The target was a DUF4189 domain-containing protein from Acinetobacter dispersus, of which the sequence shown may represent a single domain. Its binding site consisted mainly of β-strands, bordered by loops and one face of a helix.

Target sequence: MKKYIKHLIGLVVLLGLSCSVYAEGGCPNGMTPVNNGQNWTCISGGNDTPLQQEQTPLPPPKPTGYWLKTWGAIASDEYTGDAGTITGKSKKQEAETEALKRCSKVGSRNCRILLTYENQCAASAWGSGYMVSVSAPSIEQAESLALKGCSRKSSECKIVYSDCTKPEFIQY

Starting minibinder, 63 residues: QREVAMDVKPMIKRLAKIIIAEYRRAGGRKSLREVIRDILRELGLPEFLVDELAREAERMMRQ

Structure prediction before any mutation:
């Protein structure tokens, strides 16, 4: 019975070899299924790989635009507690200027840039007596790192700001 | 520009002094926390500061 069970496991693997091998979508690699109601067939080309090629001479699919990096900034006045934030600016200086403008309210004369970042996320954590701002590739990572940084300097840290500045798609 | 820390203790102490002055001027018509919320709203500062400012104001008034 022990010997038979070990051979059964091997046999199950061998019986699985009768399965046909299909590419994703039921076509060979480099071909794309096309559907006309309930019927389908494979043609050369597709969105995936290789490039879409049909009997009619259509060019390969091309992007209808392009990606621009975008900038975000965080400004604050350490004496008044005023803050200004922005994302989605095409230039670094534009992001910094707007963050300072949004920070500069009546009575705020000491706004300064705390953090400038591109194509990333940022978070700020506030604890007793300190605020820590961090940039990172994801919002979860930015928030985690901000809490960790805040906890090294203070207690009762909580997230008070988080956002992302993502690449912008520009259509032709 | 990975991590930046800002010391906000000077701001907390400055606001606490303003809060204490307003609290005393109110003469019992407002609680300390009501005064704090009113000042934060007027200055456009976030409400999560209420607890920290209350602790600092109470600490300063005991001295």
């Amino acid at each position: 019975m022990k010997k038979y069970i070990k051979h059964l496991i091997g046999l199950v693997v061998l019986l699985g070899l009768s399965c046909s091998v299909y590419a994703e979508g039921g076509c060979p690699n480099g071909m794309t299924p096309v559907n006309n109601g309930q019927n389908w067939t494979c043609i050369s080309g597709g969105n995936d790989t290789p490039l879409q090629q049909e009997q009619t001479p259509l060019p390969p699919p091309k992007p209808t635009g392009y990606w621009l990096k975008t900038w975000g900034a965080i400004a604050s006045d350490e004496y008044t507690g005023d803050a200004g934030t922005i994302t989605g600016k095409s230039k670094k200086q534009e992001a910094e200027t707007e963050a300072l403008k949004r920070c500069s309210k009546v009575g705020s004369r000491n706004c300064r840039i705390l953090l400038t970042y591109e194509n990333q996320c940022a978070a700020s954590a506030w604890g007793s007596g300190y605020m820590v701002s961090v940039s990172a590739p994801s919002i979860e990572q930015a928030e985690s790192l901000a809490l960790k940084g805040c906890s090294r300097k203070s207690s009762e840290c909580k997230i008070v700001y988080s956002d992302c500045t993502k690449p912008e798609f520009i259509q032709y | 520009q990975r991590e930046v820390a800002m010391d906000v203790k000077p701001m907390i102490k400055r606001l606490a002094k303003i809060i204490i002055a307003e609290y005393r001027r109110a003469g019992g018509r407002k609680s300390l926390r009501e005064v704090i919320r009113d000042i934060l709203r007027e200055l456009g500062l976030p409400e999560f500061l209420v607890d920290e400012l209350a602790r600092e104001a109470e600490r300063m008034m005991r001295q």

All structures and binding outcomes described here were computed, and none was measured experimentally.

In the starting complex, the binder's N-terminal strand paired with a target strand, with backbone hydrogen bonds joining binder R2, V4, M6 and the adjacent V8 to target S135, S133, M131 and G129, respectively. The binder's first and third helices lay against the surface around target W126. Each step was compared with the parent, meaning the best design up to that point.

In step 1, modelled binding after E3D moved downward relative to the parent. E3, on the binder strand, had rested on target V132 and V134 and formed a salt bridge with target R152. Aspartate kept the valine contacts but lost the bridge. Because the charge was unchanged, the likely cause was reach, aspartate being one methylene shorter. The parent was retained.

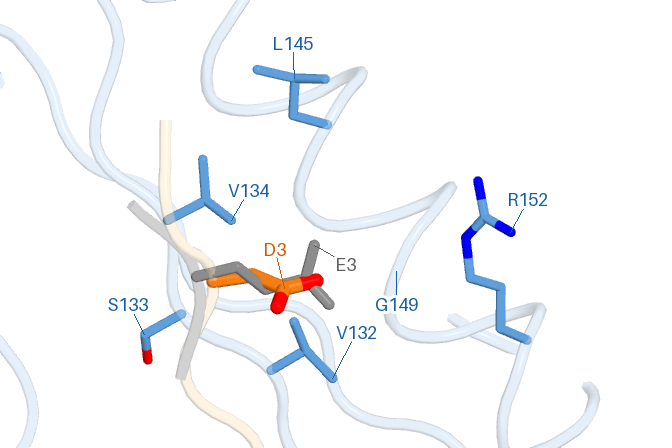
E3D beside target V132, V134 and R152, with the old side chain in gray, the new one in orange and target residues in blue. Here and below, any dashes link polar atoms that lie close in one sampled model; only those that persist from model to model count as bonds in the text.

In step 2, under Q1R+R14M, the predicted affinity fell. The binder's terminal Q1 had contacted target L115 and made a backbone hydrogen bond to target S135, whereas arginine found no stable partner. Binder position 14, in the first helix, only grazed target Y79 with either side chain, and binder L45 lost contact with target G81. A loosened terminus was a plausible cause, although the two mutations were not separated. Neither was kept.

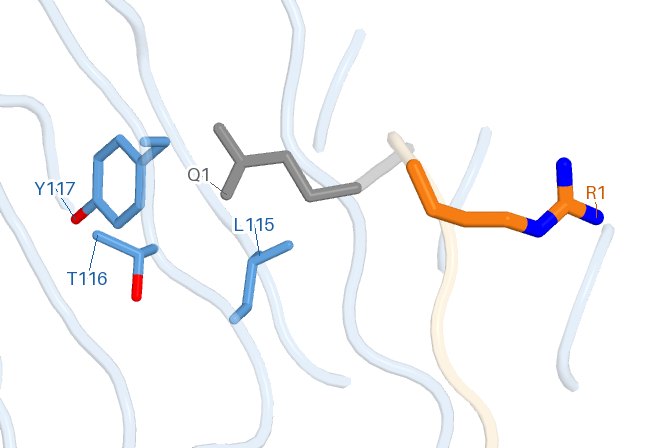
Q1R shown with target L115, T116 and Y117.

In step 3, the computed affinity following M11F+L49S turned out far lower, and the pair was discarded. M11, in the binder's first helix, had lain against target Y79, T80, G81 and W126, while L49 reached the same tryptophan from the third helix. The variant could not be placed reliably, so its contacts were unknown. A rigid ring may have fitted poorly where methionine could bend, and serine would have offered W126 little nonpolar surface.

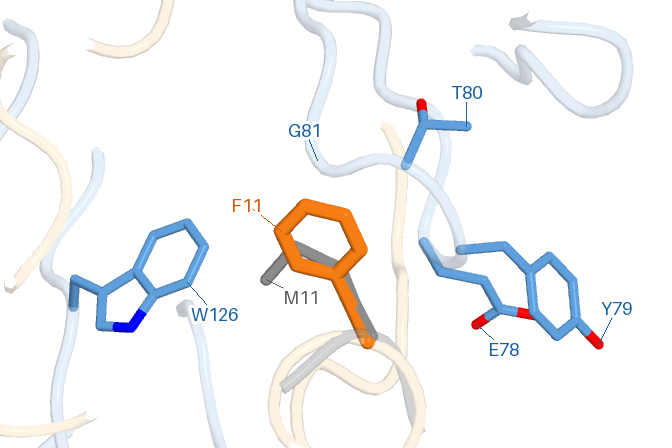
M11F near target Y79, T80, G81 and W126, with the variant superimposed on the earlier design's pose.

In step 4, variant M6N+R14S was predicted to be strongly affinity-lowering and was not kept. Besides pairing with the backbone of target M131, the binder's strand residue M6 had extended its side chain across target S76, E78 and L114. No dependable complex emerged for the variant. Since binder R14 had only brushed target Y79, replacing the long, nonpolar methionine with a short amide seemed the likelier cause, though this was not tested alone.

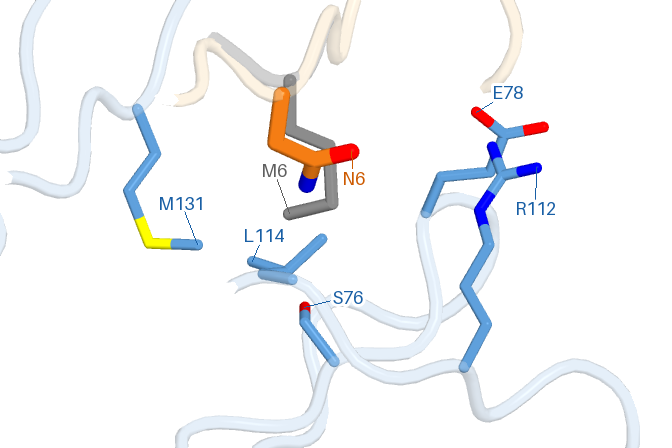
M6N among target S76, E78, L114 and M131.

In step 5, binding under Q1S+L45Y was predicted to be roughly preserved. Serine at the binder terminus exchanged the contacts with target L115 and S135 for one with A136. In a binder loop, L45 had touched target T80 and G81, whereas tyrosine lay against T80 and hydrogen-bonded to its backbone. Both positions appeared to trade one interaction for another, and the parent stayed in place.

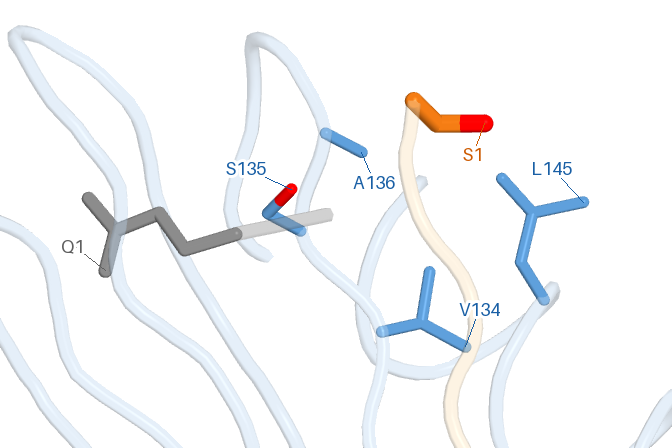
Q1S near target S135, A136 and L145, with the old binder superimposed on the new pose.

In step 6, R14H+F48L gave worse predicted binding than the parent and was dropped. F48, in the binder's third helix, had spanned target W126, K158 and V160, but leucine reached only K158. The salt bridge from binder R55 to target E156 also disappeared. Several gains did not compensate, including those of binder H14 with target Y79 and T80 and of binder P46 with target V160. This suggested, without isolating it, a need for the broad aromatic ring beside W126.

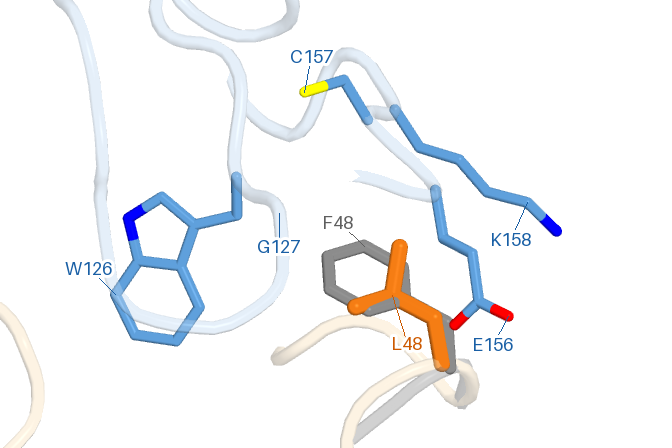
F48L near target W126, E156 and K158, with the old binder superimposed on the new pose.

In step 7, according to the model, binding after M6Y+M11S dropped far below that of the parent, which was retained. Both of the binder's interface methionines were replaced, and no trustworthy bound arrangement was found. Tyrosine may have been too bulky for the space by target S76, E78 and L114, and serine too small to cover target Y79 and T80. The result agreed with steps 3 and 4 but could not be assigned to either mutation.

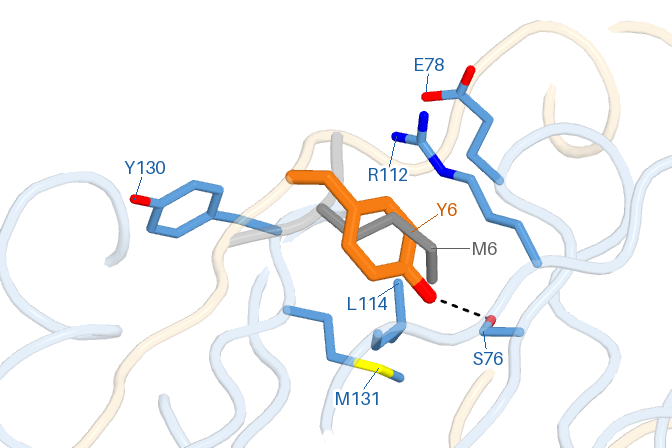
M6Y shown with target S76, E78, L114 and M131.

In step 8, under E3L+R14K, the expected affinity declined steeply, and the variant was set aside. Its position on the target was uncertain. Leucine on the binder strand might have suited target V132 and V134, but it could not form the salt bridge with target R152, while lysine conserved the charge at the peripheral binder position 14. Loss of the bridge would be consistent with step 1, although the known contacts did not explain the larger decline.

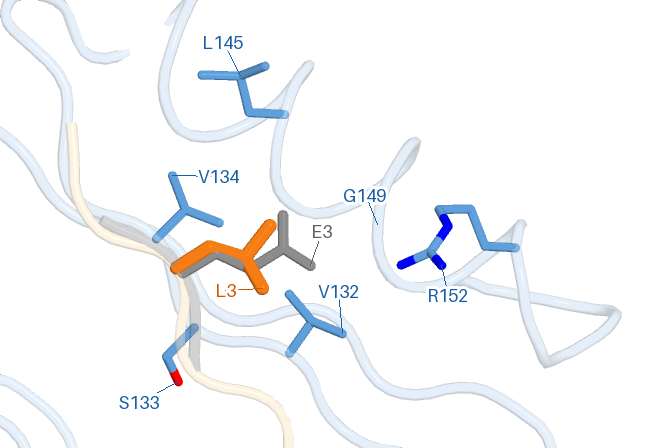
E3L beside target V132, V134, L145 and R152.

In step 9, the predicted affinity following R2K+L43A proved essentially unchanged. Lysine on the binder strand kept the backbone pairing with target S135, and its additions included a contact with target L115 and a hydrogen bond to the backbone of T116. In the binder's second helix, alanine gave up the marginal contact of L43 with target D82. These changes were either minor or offsetting, and neither was carried forward.

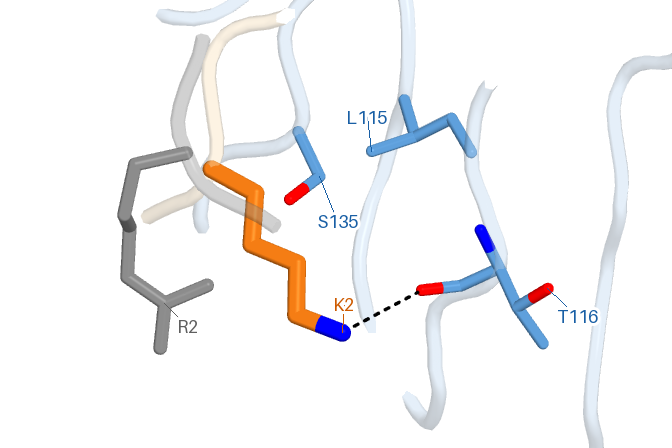
R2K near target L115, T116 and S135, with the old binder superimposed on the new pose.

In step 10, variant A5I was computed to be affinity-enhancing and became the parent. Alanine on the binder strand had touched only target K153, whereas isoleucine also reached V132. Its larger, β-branched side chain favors strand conformations and probably filled unused space over the target's valine. Elsewhere, binder R2 gained a hydrogen bond to target S135, and binder R55 lost its bridge to target E156. As the sole mutation, A5I could be credited with the gain.

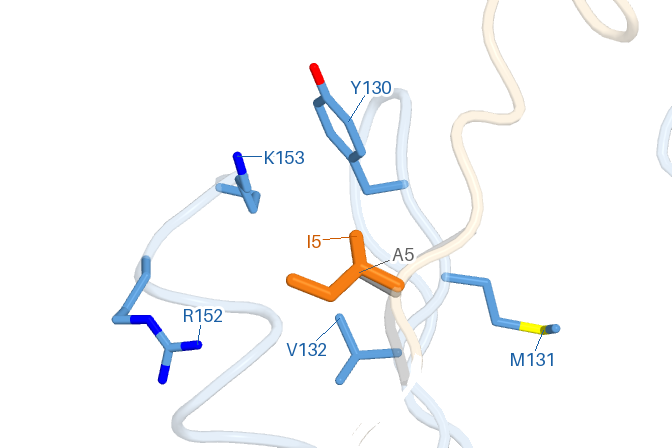
A5I near target Y130, V132 and K153, with the old binder superimposed on the new pose.

In step 11, modelled binding under I5E+V8M was improved, and both mutations were carried forward. Glutamate at binder position 5 kept the contacts with target V132 and K153, added Y130 and formed a salt bridge with K153. Its methylene groups apparently supplied packing while its carboxylate matched the lysine's charge. Just beyond the strand, binder V8 had touched target W126, G129 and Y130, whereas the longer methionine reached G81, W126 and M131 and kept the backbone bond to G129.

The surroundings also shifted. Binder I12 came against target W126, while binder M11 left it and binder E52 lost its hydrogen bonds to target W126 and G129. The bridge from binder R55 to target E156 returned. Either mutation, or both, could have produced the gain.

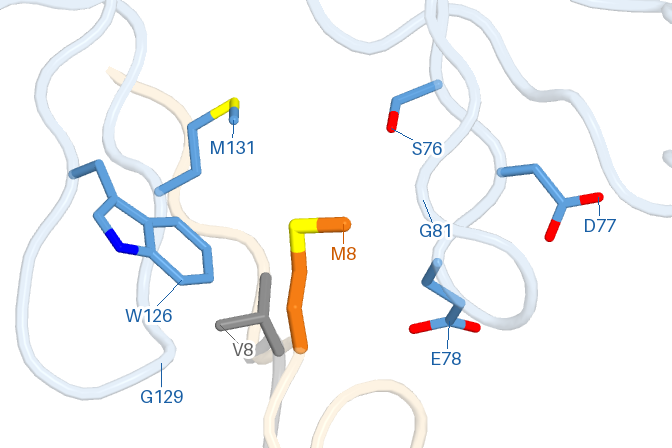
V8M among target G81, W126, G129 and M131.

In step 12, Q1N+L49F gave better predicted binding than the parent and replaced it. Binder Q1 by then rested on target A136 and L145, and asparagine did the same. In the third helix, phenylalanine kept the contact of L49 with target W126 and extended to G81, while the backbone of binder F48 gained a hydrogen bond to W126. Binder M11 and R14 lost packing against target G81 and Y79, respectively. Fuller aromatic packing around the tryptophan was the more evident explanation, but a contribution from Q1N could not be excluded.

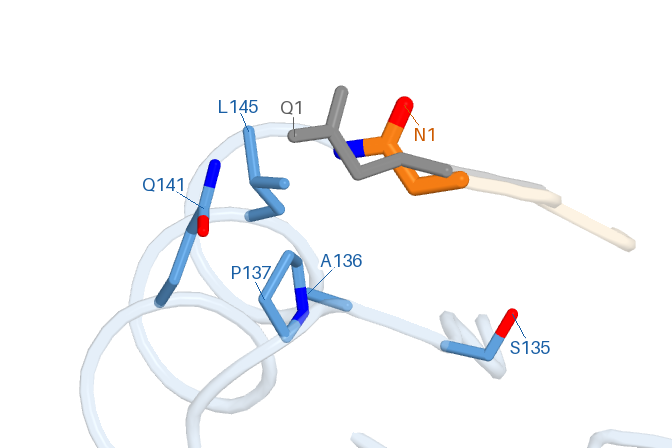
Q1N shown with target S135, A136 and L145.

In step 13, computed binding after R2Q moved neither appreciably up nor down, so the parent was kept. Like arginine, glutamine on the binder strand touched target L115 and paired with the backbone of S135. It also added hydrogen bonds to target S135 and the backbone of T116. Such bonds compete with water and may have offered little net benefit. Together with step 9, this suggested that position 2 contributed mainly through its backbone.

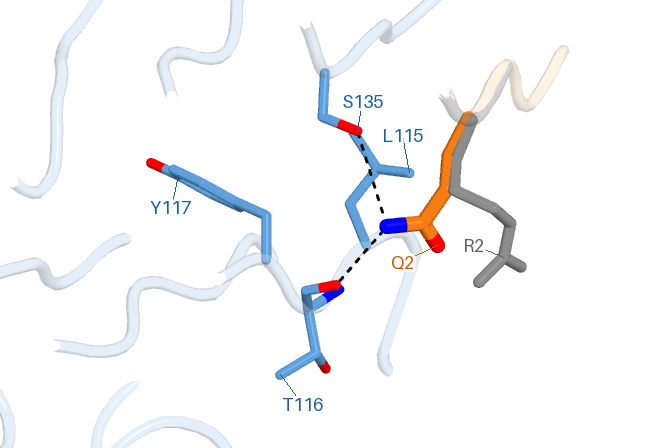
R2Q beside target L115, T116 and S135.

In step 14, under V4D+E52N, the modelled affinity moved downward, and the pair was rejected. Aspartate on the binder strand retained valine's contact with target L114 and backbone pairing with S133, and added a salt bridge to target R112. In the third helix, asparagine lost the contact of E52 with target S128 but hydrogen-bonded to W126. Binder R2 left target L115, and the backbone bonds from binder G44 and F48 to target K105 and W126 were lost. Those losses, or aspartate's poor strand propensity and the cost of placing a charge beside leucine, may have outweighed the new bridge.

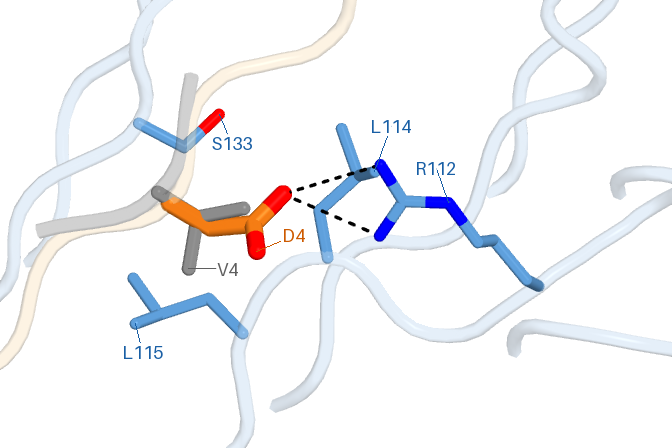
V4D among target R112, L114, L115 and S133.

In step 15, the predicted affinity following N1T+M11S came out far lower, leaving the parent in place. Binder N1 had contacted target A136 and L145, and binder M11 had covered target Y79 and T80, but the variant yielded no reliable complex. Position 1 had already accepted other small polar residues, whereas the variants lacking M11 had all fared very poorly. This implicated the loss of methionine packing, although M11 was never mutated alone.

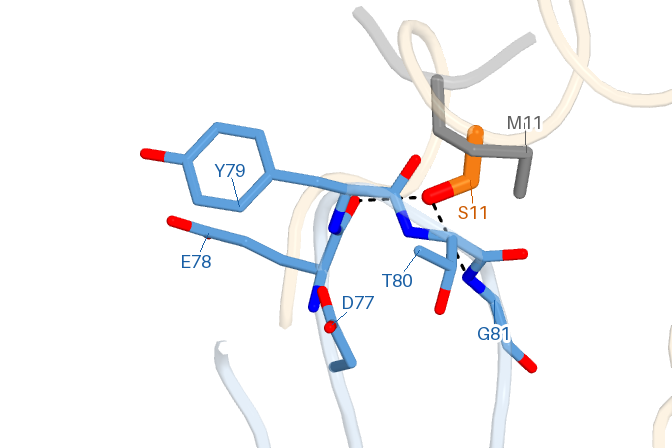
M11S shown with target E78, Y79, T80 and G81.

In step 16, variant V4A+I12N was modelled as strongly affinity-lowering and was discarded. In the parent, V4 on the binder strand lay against target L114, and I12 in the first helix lay against target W126. The variant's binding mode could not be established. Alanine would have reduced both packing and strand preference, while asparagine would have put a polar group beside the tryptophan and perhaps destabilized the helix.

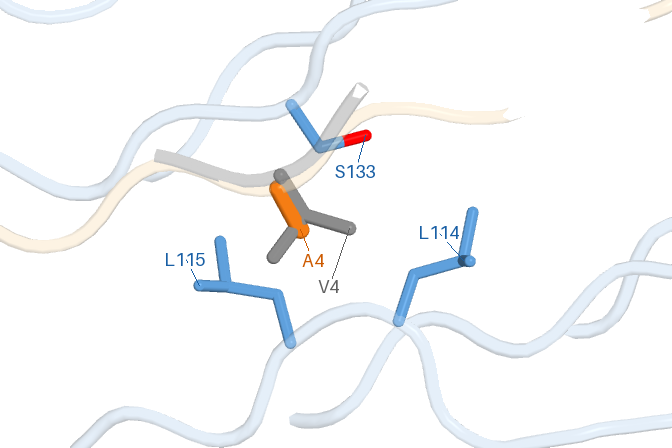
V4A beside target L114, L115 and S133.

In step 17, predicted binding under M8N was severely impaired, and methionine was retained. In the loop after the binder strand, asparagine hydrogen-bonded to target W126 and the backbones of G127, S128 and G129, and it touched G129 and Y130. However, it lost methionine's packing against target G81, W126 and M131. Binder E5 also left target V132, and binder K9 lost its hydrogen bond to target Y130. This single mutation suggested that added hydrogen bonds could not substitute for nonpolar filling at this site.

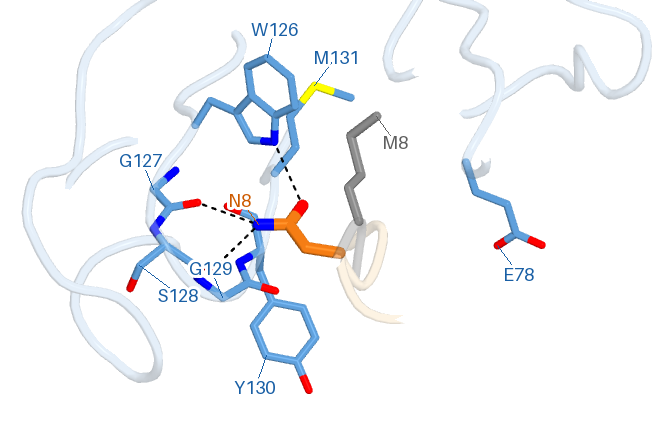
M8N among target W126, G127, S128, G129 and M131.

The best design overall arose in step 12 and differed from the start by Q1N+A5E+V8M+L49F. It was predicted to bind far better than the starting design, and its interface was modelled with confidence.

Final sequence: NREVEMDMKPMIKRLAKIIIAEYRRAGGRKSLREVIRDILRELGLPEFFVDELAREAERMMRQ

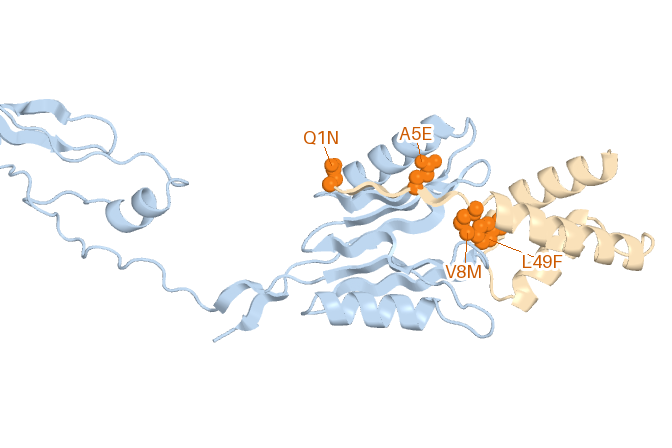
The final complex, with the target in pale blue, the binder in pale orange and the side chains that differ from the start as orange spheres.

Overall, the predictions favored a binder strand paired with target G129 to S135 and carrying alternating acidic and nonpolar side chains. Glutamates at binder positions 3 and 5 reached target R152 and K153, while V4 and M6 lay against target L114. They also favored a nonpolar cluster over target W126 and Y79 to G81, comprising methionines at binder positions 8 and 11, isoleucine at 12 and phenylalanines at 48 and 49. Single mutations established the influence of positions 3, 5 and 8, whereas the other preferences, including glutamate at 5, rested on paired mutations. Position 2 accepted other long polar residues, and position 1 small polar ones. The predictions disfavored shortening or neutralizing E3, and they disfavored variants that replaced M6 or M11, shrank F48, or put short polar residues at positions 4, 8 or 12, even where new hydrogen bonds or a salt bridge formed.